The starting design is a 63-residue minibinder of two helices joined by a loop, and its target is a tetratricopeptide repeat protein from Streptomyces decoyicus.

Target: MAASSLDNGSTLSSRHQLGRFLAVAGHAEEALRELRDVISEQEQLHGPDHPRTFDTCYDHACVTGVVCHPRQSRPLLLALERDCRRVLGDEHAQTVRVRERLAAGERPWNASGDE

Starting binder: SEIERLWQQVISWMEEFQRRAEEREDEGDDEEDEEEREEAKRIIEILRRLIELLEELQEEENS

The predicted pose of the binder on its target:
């Protein structure tokens, strides 16, 4: 039923969004902690090479740049772009998004998601 | 479906938040940042409640 299909996947999706909006609200340390926890759970659920895991890694990398410095987000984004390209392909939307974020450099990330 | 209703509220708020953020992406300033923070707080509140319900359901399935 719908409730069962909303279990692990929906919980992690909701926690992912929570992490994004915590960052927007200025709770950056809490945001990073939440996003890191979600990534760990996603890796256990469906692995590090899953599109949902890549989404959360993207937000985690972006928030890291906001909290610390864009220079610290860059190595995370480079690793993520490599993994997205390897798993999903060079022209997949998620790969392109990461590449565009890398090209944008130090421009601010926002919680609405750069699409 | 109380969980489904809450999820629809989250989706609705996120869509409205995204629409308003797109209207502000031309240029950000202090007033727009404060409005964005206030919207984020409302979304956070709904998400925390939803997560609590989903985690309770998940624990029952894992029992």
């Amino acid at each position: 039923m719908a409730a069962s299909s909303l279990d692990n996947g929906s919980t992690l999706s909701s926690r992912h969004q929570l992490g994004r909006f915590l960052a927007v609200a200025g709770h950056a340390e809490e945001a990073l902690r939440e996003l890191r926890d979600v990534i760990s759970e996603q890796e256990q659920l469906h692995g590090p090479d899953h599109p949902r895991t890549f989404d959360t890694c993207y937000d985690h990398a972006c928030v890291t740049g906001v909290v610390c410095h864009p220079r610290q987000s860059r190595p995370l984004l480079l690793a993520l772009e490599r993994d997205c390209r390897r798993v999903l392909g060079d022209e997949h939307a998620q790969t392109v998004r990461v590449r565009e974020r890398l090209a944008a450099g130090e421009r601010p990330w926002n919680a609405s998601g750069d699409e | 479906s109380e969980i489904e209703r809450l999820w629809q509220q989250v989706i609705s708020w996120m869509e409205e938040f995204q629409r308003r953020a797109e209207e502000r992406e031309d240029e950000g300033d202090d007033e727009e940042d404060e409005e964005e923070r206030e919207e984020a707080k409302r979304i956070i509140e709904i998400l925390r409640r939803l997560i609590e319900l989903l985690e309770e359901l998940q624990e029952e399935e894992n029992s």

The binder's second helix lies along a target helix, setting I43, I44, L47 and I51 against a strip that includes target S14, L18, F21 and L22. Its first helix adds M14 on target F21 and F17 on target V24. All structures here are computed models, and every binding outcome is a prediction drawn from them.

Each step mutates the incumbent, the best design so far.

## Step 1: L50S and E55S

In the second helix, L50 grazes target S14, and E55 grazes target T11 and R15. Versus the incumbent, this variant is probably a far weaker binder. It has no reliable modeled pose. Serine favors helices less than either original residue, so the pair may loosen the helix, although their effects cannot be separated.

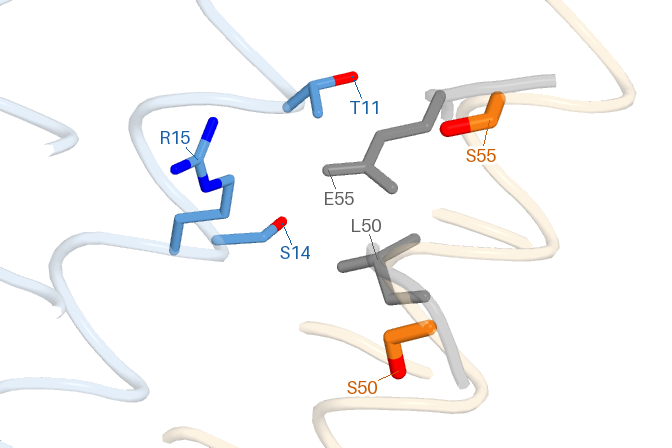
L50S and E55S near target T11, S14 and R15, with old side chains gray, new ones orange and target residues blue. Dashes in these pictures mark polar contacts in a single prediction; the text counts only contacts that most of the models share.

## Step 2: E36D and R48N

Binder E36 brushes target V24, while R48 rests on target L18 and forms a salt bridge with target E30. Together the mutations sharply decrease predicted affinity, and the binder cannot be placed with confidence. Short, neutral asparagine cannot reproduce the salt bridge, a plausible cause, though E36D may contribute.

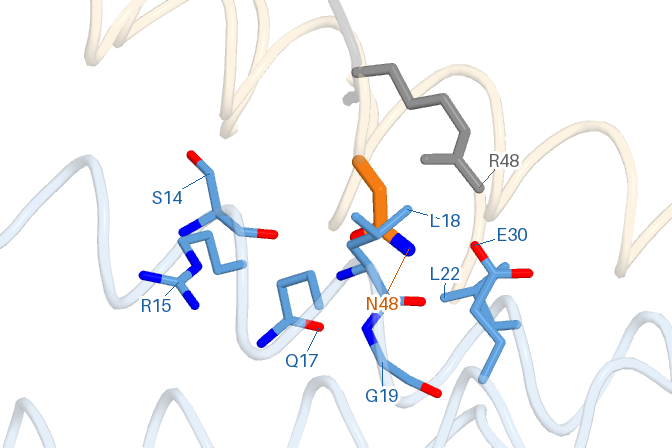
R48N laid onto the earlier pose, near target L18, L22 and E30.

## Step 3: L54H

L54, late in the second helix, lies against target L6, S10 and T11. The prediction points to little effect on affinity. Histidine keeps S10 and T11 and trades L6 for G9, while binder W7 loses target S14 and binder I51 loses target L18. This largely polar edge seems to accept either side chain.

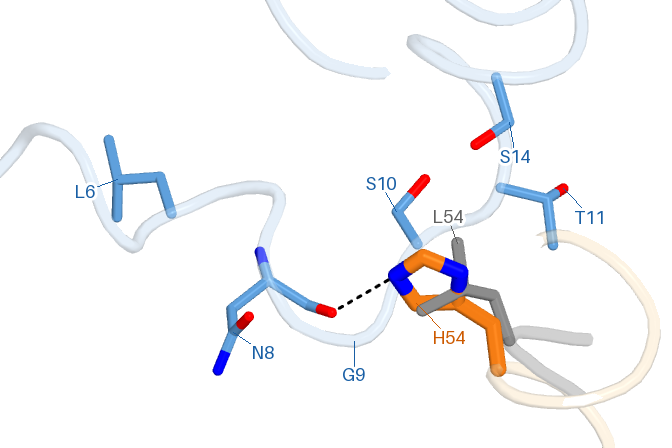
L54H beside target L6, G9, S10 and T11.

## Step 4: I51W

Binder I51 sits against target S14, R15 and L18. The mutation registers as a large regression in predicted binding. No trustworthy pose emerges, perhaps because the indole ring is too bulky to fit between the facing helices.

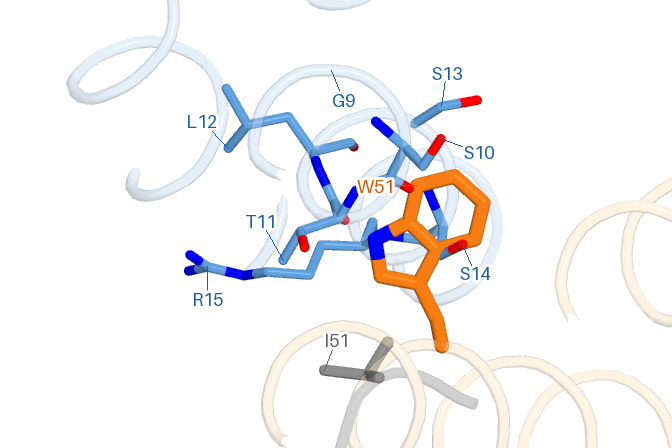
I51W laid onto the earlier pose, near target T11, S14 and R15.

## Step 5: E39V

E39, in the second helix, makes no lasting contact with the target. The variant is probably a much stronger binder, and it becomes the incumbent. Valine makes no lasting contact either, and binder M14 loses target Q17 while binder R37 and A40 lose target A25. The contacts do not explain the gain; removing a charge from an acidic stretch of the binder may help indirectly.

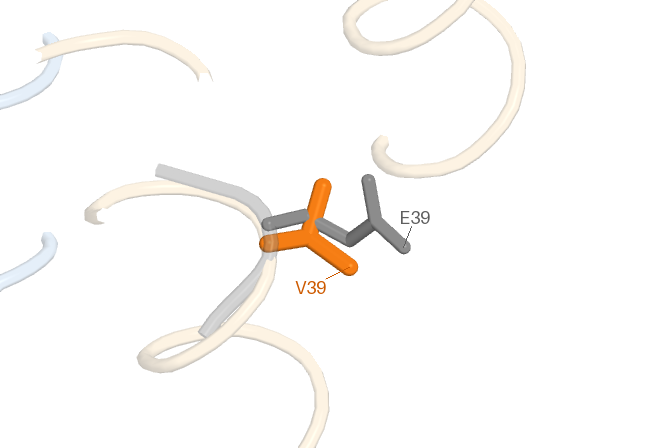
E39V, with no target residue close enough to be drawn.

## Step 6: I44L

Binder I44 nestles among the hydrophobic target residues L18, F21 and L22. The change greatly decreases predicted affinity. Leucine touches the same residues, so the contacts alone give no reason. Shape may matter, since isoleucine branches at its beta carbon and leucine one carbon farther out.

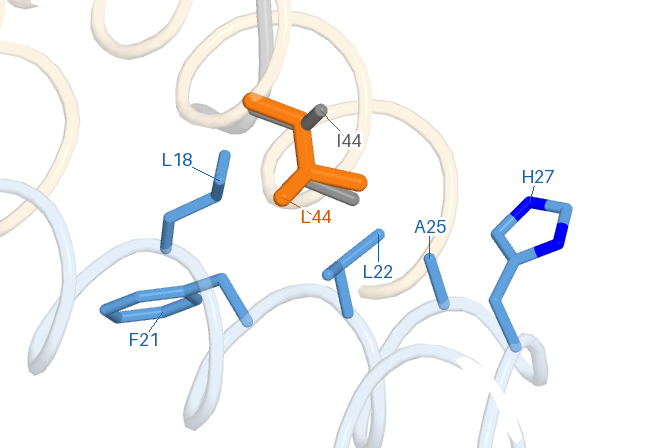
I44L against target L18, F21 and L22.

## Step 7: D30I

D30, in the binder's loop, lightly touches target P108. The models suggest no real shift in affinity. Isoleucine finds no stable partner, so its hydrophobic surface apparently goes unused.

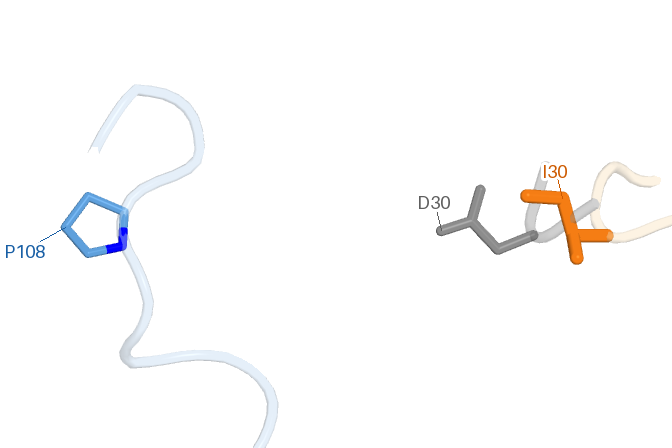
D30I near target P108.

## Step 8: F17D and E32R

Binder F17 reaches from the first helix to target F21, V24, A111 and S112, and E32 in the loop skims target V24 and W109. Predicted binding falls far below the incumbent's. Neither new residue holds a contact, and the pose shifts, with binder A40 regaining target A25. Replacing a well-packed ring with a small charged group is the likely cause, but the charge reversal at 32 cannot be excluded.

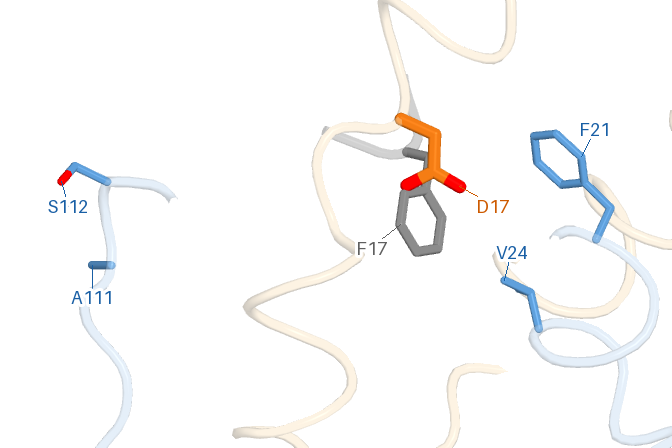
F17D beside target F21, V24, A111 and S112.

## Step 9: I51F and Q58Y

Binder I51 meets target S14, R15 and L18, while Q58, near the helix end, now only brushes target L6, D7 and N8. This variant is probably a far weaker binder than the incumbent. Its placement is uncertain. As in step 4, an aromatic ring at 51 may crowd the interface, though Q58Y could share responsibility.

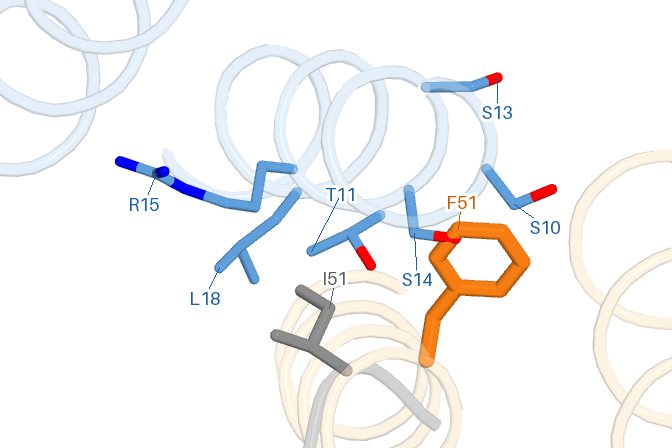
I51F laid onto the earlier pose, near target S14, R15 and L18.

## Step 10: L50Q

Binder L50 has only a glancing contact with target S14. The mutation decreases predicted affinity. Glutamine forms a hydrogen bond to S14, while binder L54 loses target S10. The bond may not repay the cost of shedding water, or leucine may support the binder's own packing; either would fit the loss seen when serine occupied this position.

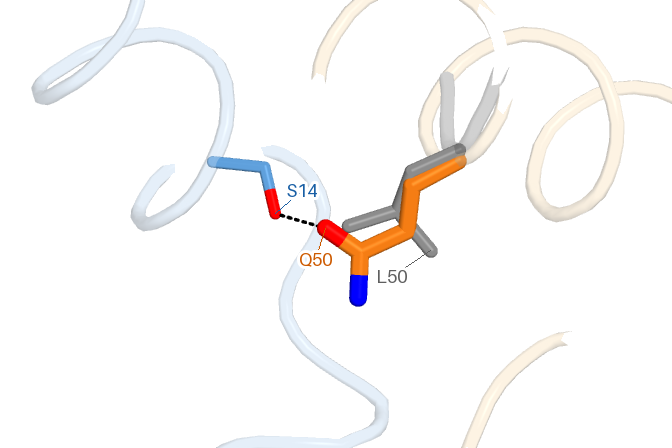
L50Q beside target S14, with the old binder laid onto the new pose.

## Step 11: I44L and E61G

Binder I44 contacts target L18, F21 and L22, whereas E61, near the C terminus, has no regular partner. The pair brings a large predicted loss of affinity. Leucine again keeps the same neighbors, and glycine gains none. I44L alone causes a large loss in step 6, so it suffices to explain this one.

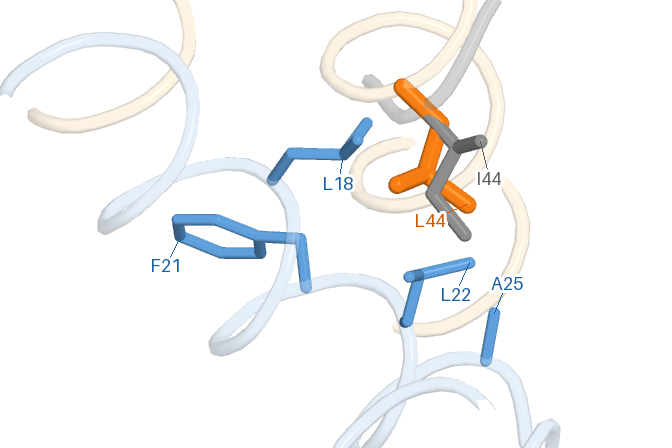
I44L among target L18, F21, L22 and A25.

## Step 12: A21W

A21, in the binder's first helix, just reaches target S112. In predicted binding, the variant is about level with the incumbent, which stays. Tryptophan spreads over target P108, W109 and N110, but covering this possibly mobile loop appears to add little.

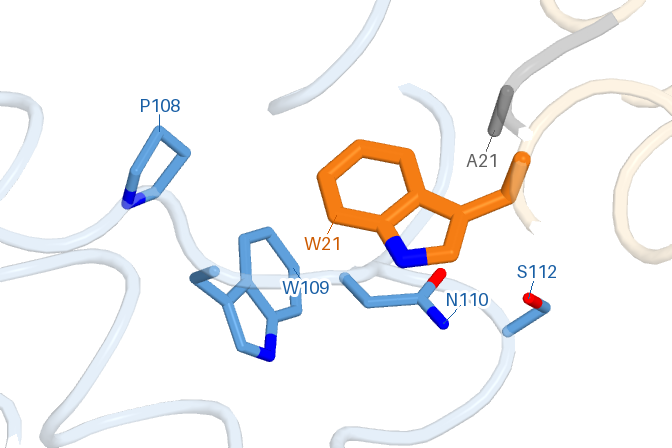
A21W near target P108, W109, N110 and S112.

## Step 13: E55Q

Binder E55 makes a marginal contact with target T11. The variant is probably about as good a binder as the incumbent. Glutamine has no persistent contact, and binder L54 loses target S10. The negative charge at 55 seems dispensable, which casts more suspicion on L50S in step 1.

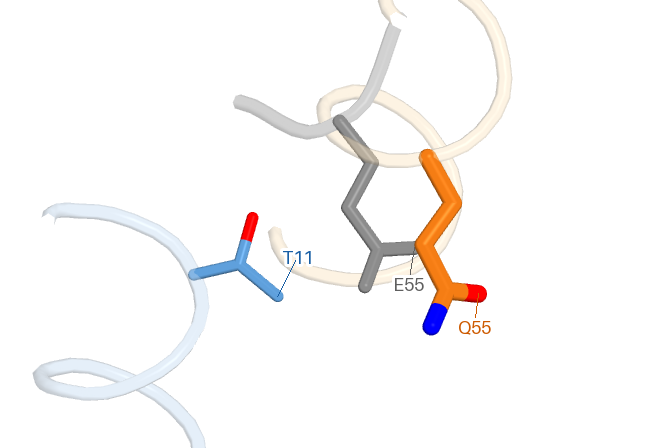
E55Q near target T11.

## Step 14: F17Y and A21V

Binder F17 lies against target F21, V24, A111 and S112, and binder A21 grazes S112. The mutations increase predicted affinity, and the variant, still carrying E39V, becomes the incumbent. Tyrosine keeps the ring's contacts and adds a hydrogen bond to the backbone of A111, while valine settles onto S112. Both may help secure the target loop, but neither can be credited alone.

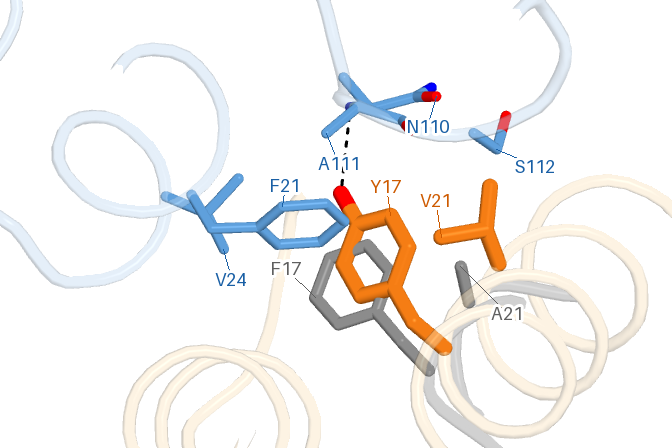
F17Y and A21V beside target F21, V24, A111 and S112.

## Step 15: Y17W

Binder Y17 touches target F21, V24, A111 and S112 and hydrogen-bonds to the A111 backbone. The models indicate a loss of affinity. Tryptophan keeps those neighbors but not the hydrogen bond, and binder Q18, D30 and A40 lose target S112, P108 and F21, respectively. The missing hydroxyl and the larger ring probably both count.

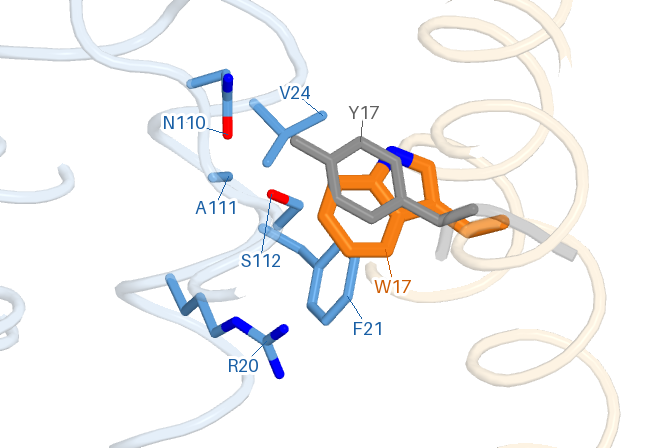
Y17W among target F21, V24, A111 and S112.

## Step 16: I44V and E55R

Binder I44 rests on target L18, F21 and L22, and E55 brushes target T11 and R15. Predicted binding is about unchanged, so the incumbent stays. Valine keeps isoleucine's contacts, arginine brings a like charge near R15, and binder A40 picks up target A25. Valine's beta branch may preserve a fit that leucine lacks, although the two mutations could mask each other.

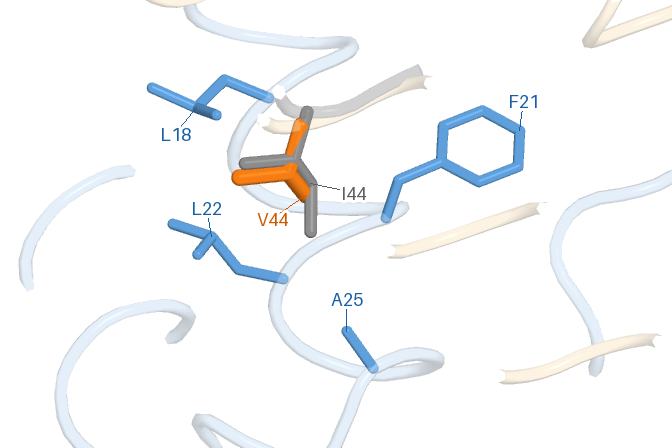
I44V against target L18, F21, L22 and A25.

## The resulting design

The best design overall is the step 14 variant: SEIERLWQQVISWMEEYQRRVEEREDEGDDEEDEEEREVAKRIIEILRRLIELLEELQEEENS

It carries F17Y, A21V and E39V, has a confidently modeled interface, and is predicted to bind far better than the start.

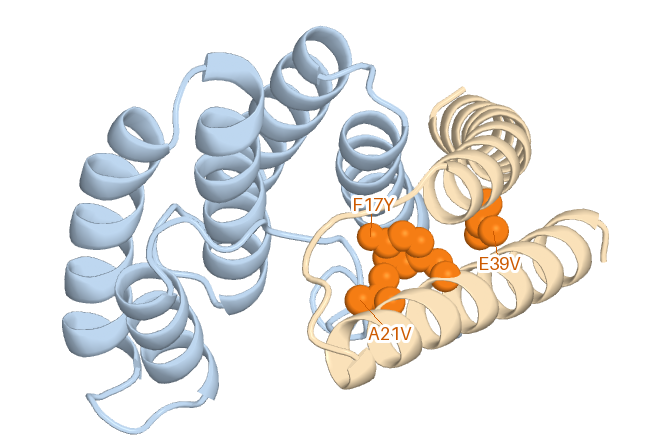
The final complex, with the target pale blue, the binder pale orange and side chains that differ from the start as orange spheres.

## What the target asks of a binder

The predictions favor compact aliphatic side chains along the target's L18, F21 and L22 patch, supplied by binder A40, I43, I44, L47 and I51. Position 44 appears to need a beta-branched residue, so avoid leucine there, and avoid aromatic rings at 51. Keeping leucine at 50 is also favored.

Between target F21, V24 and the A111 loop, the models prefer tyrosine at binder position 17, paired with valine at 21, over tryptophan or a small acid. Salt bridges flank this packing: binder R48 with target E30, which looks worth preserving, and binder E25 with target R107, which is untested.

Valine is strongly preferred to glutamate at binder position 39, despite making no steady contact. Binder positions 30, 54 and 55 tolerate some change, but an added contact or hydrogen bond does not by itself ensure better predicted binding.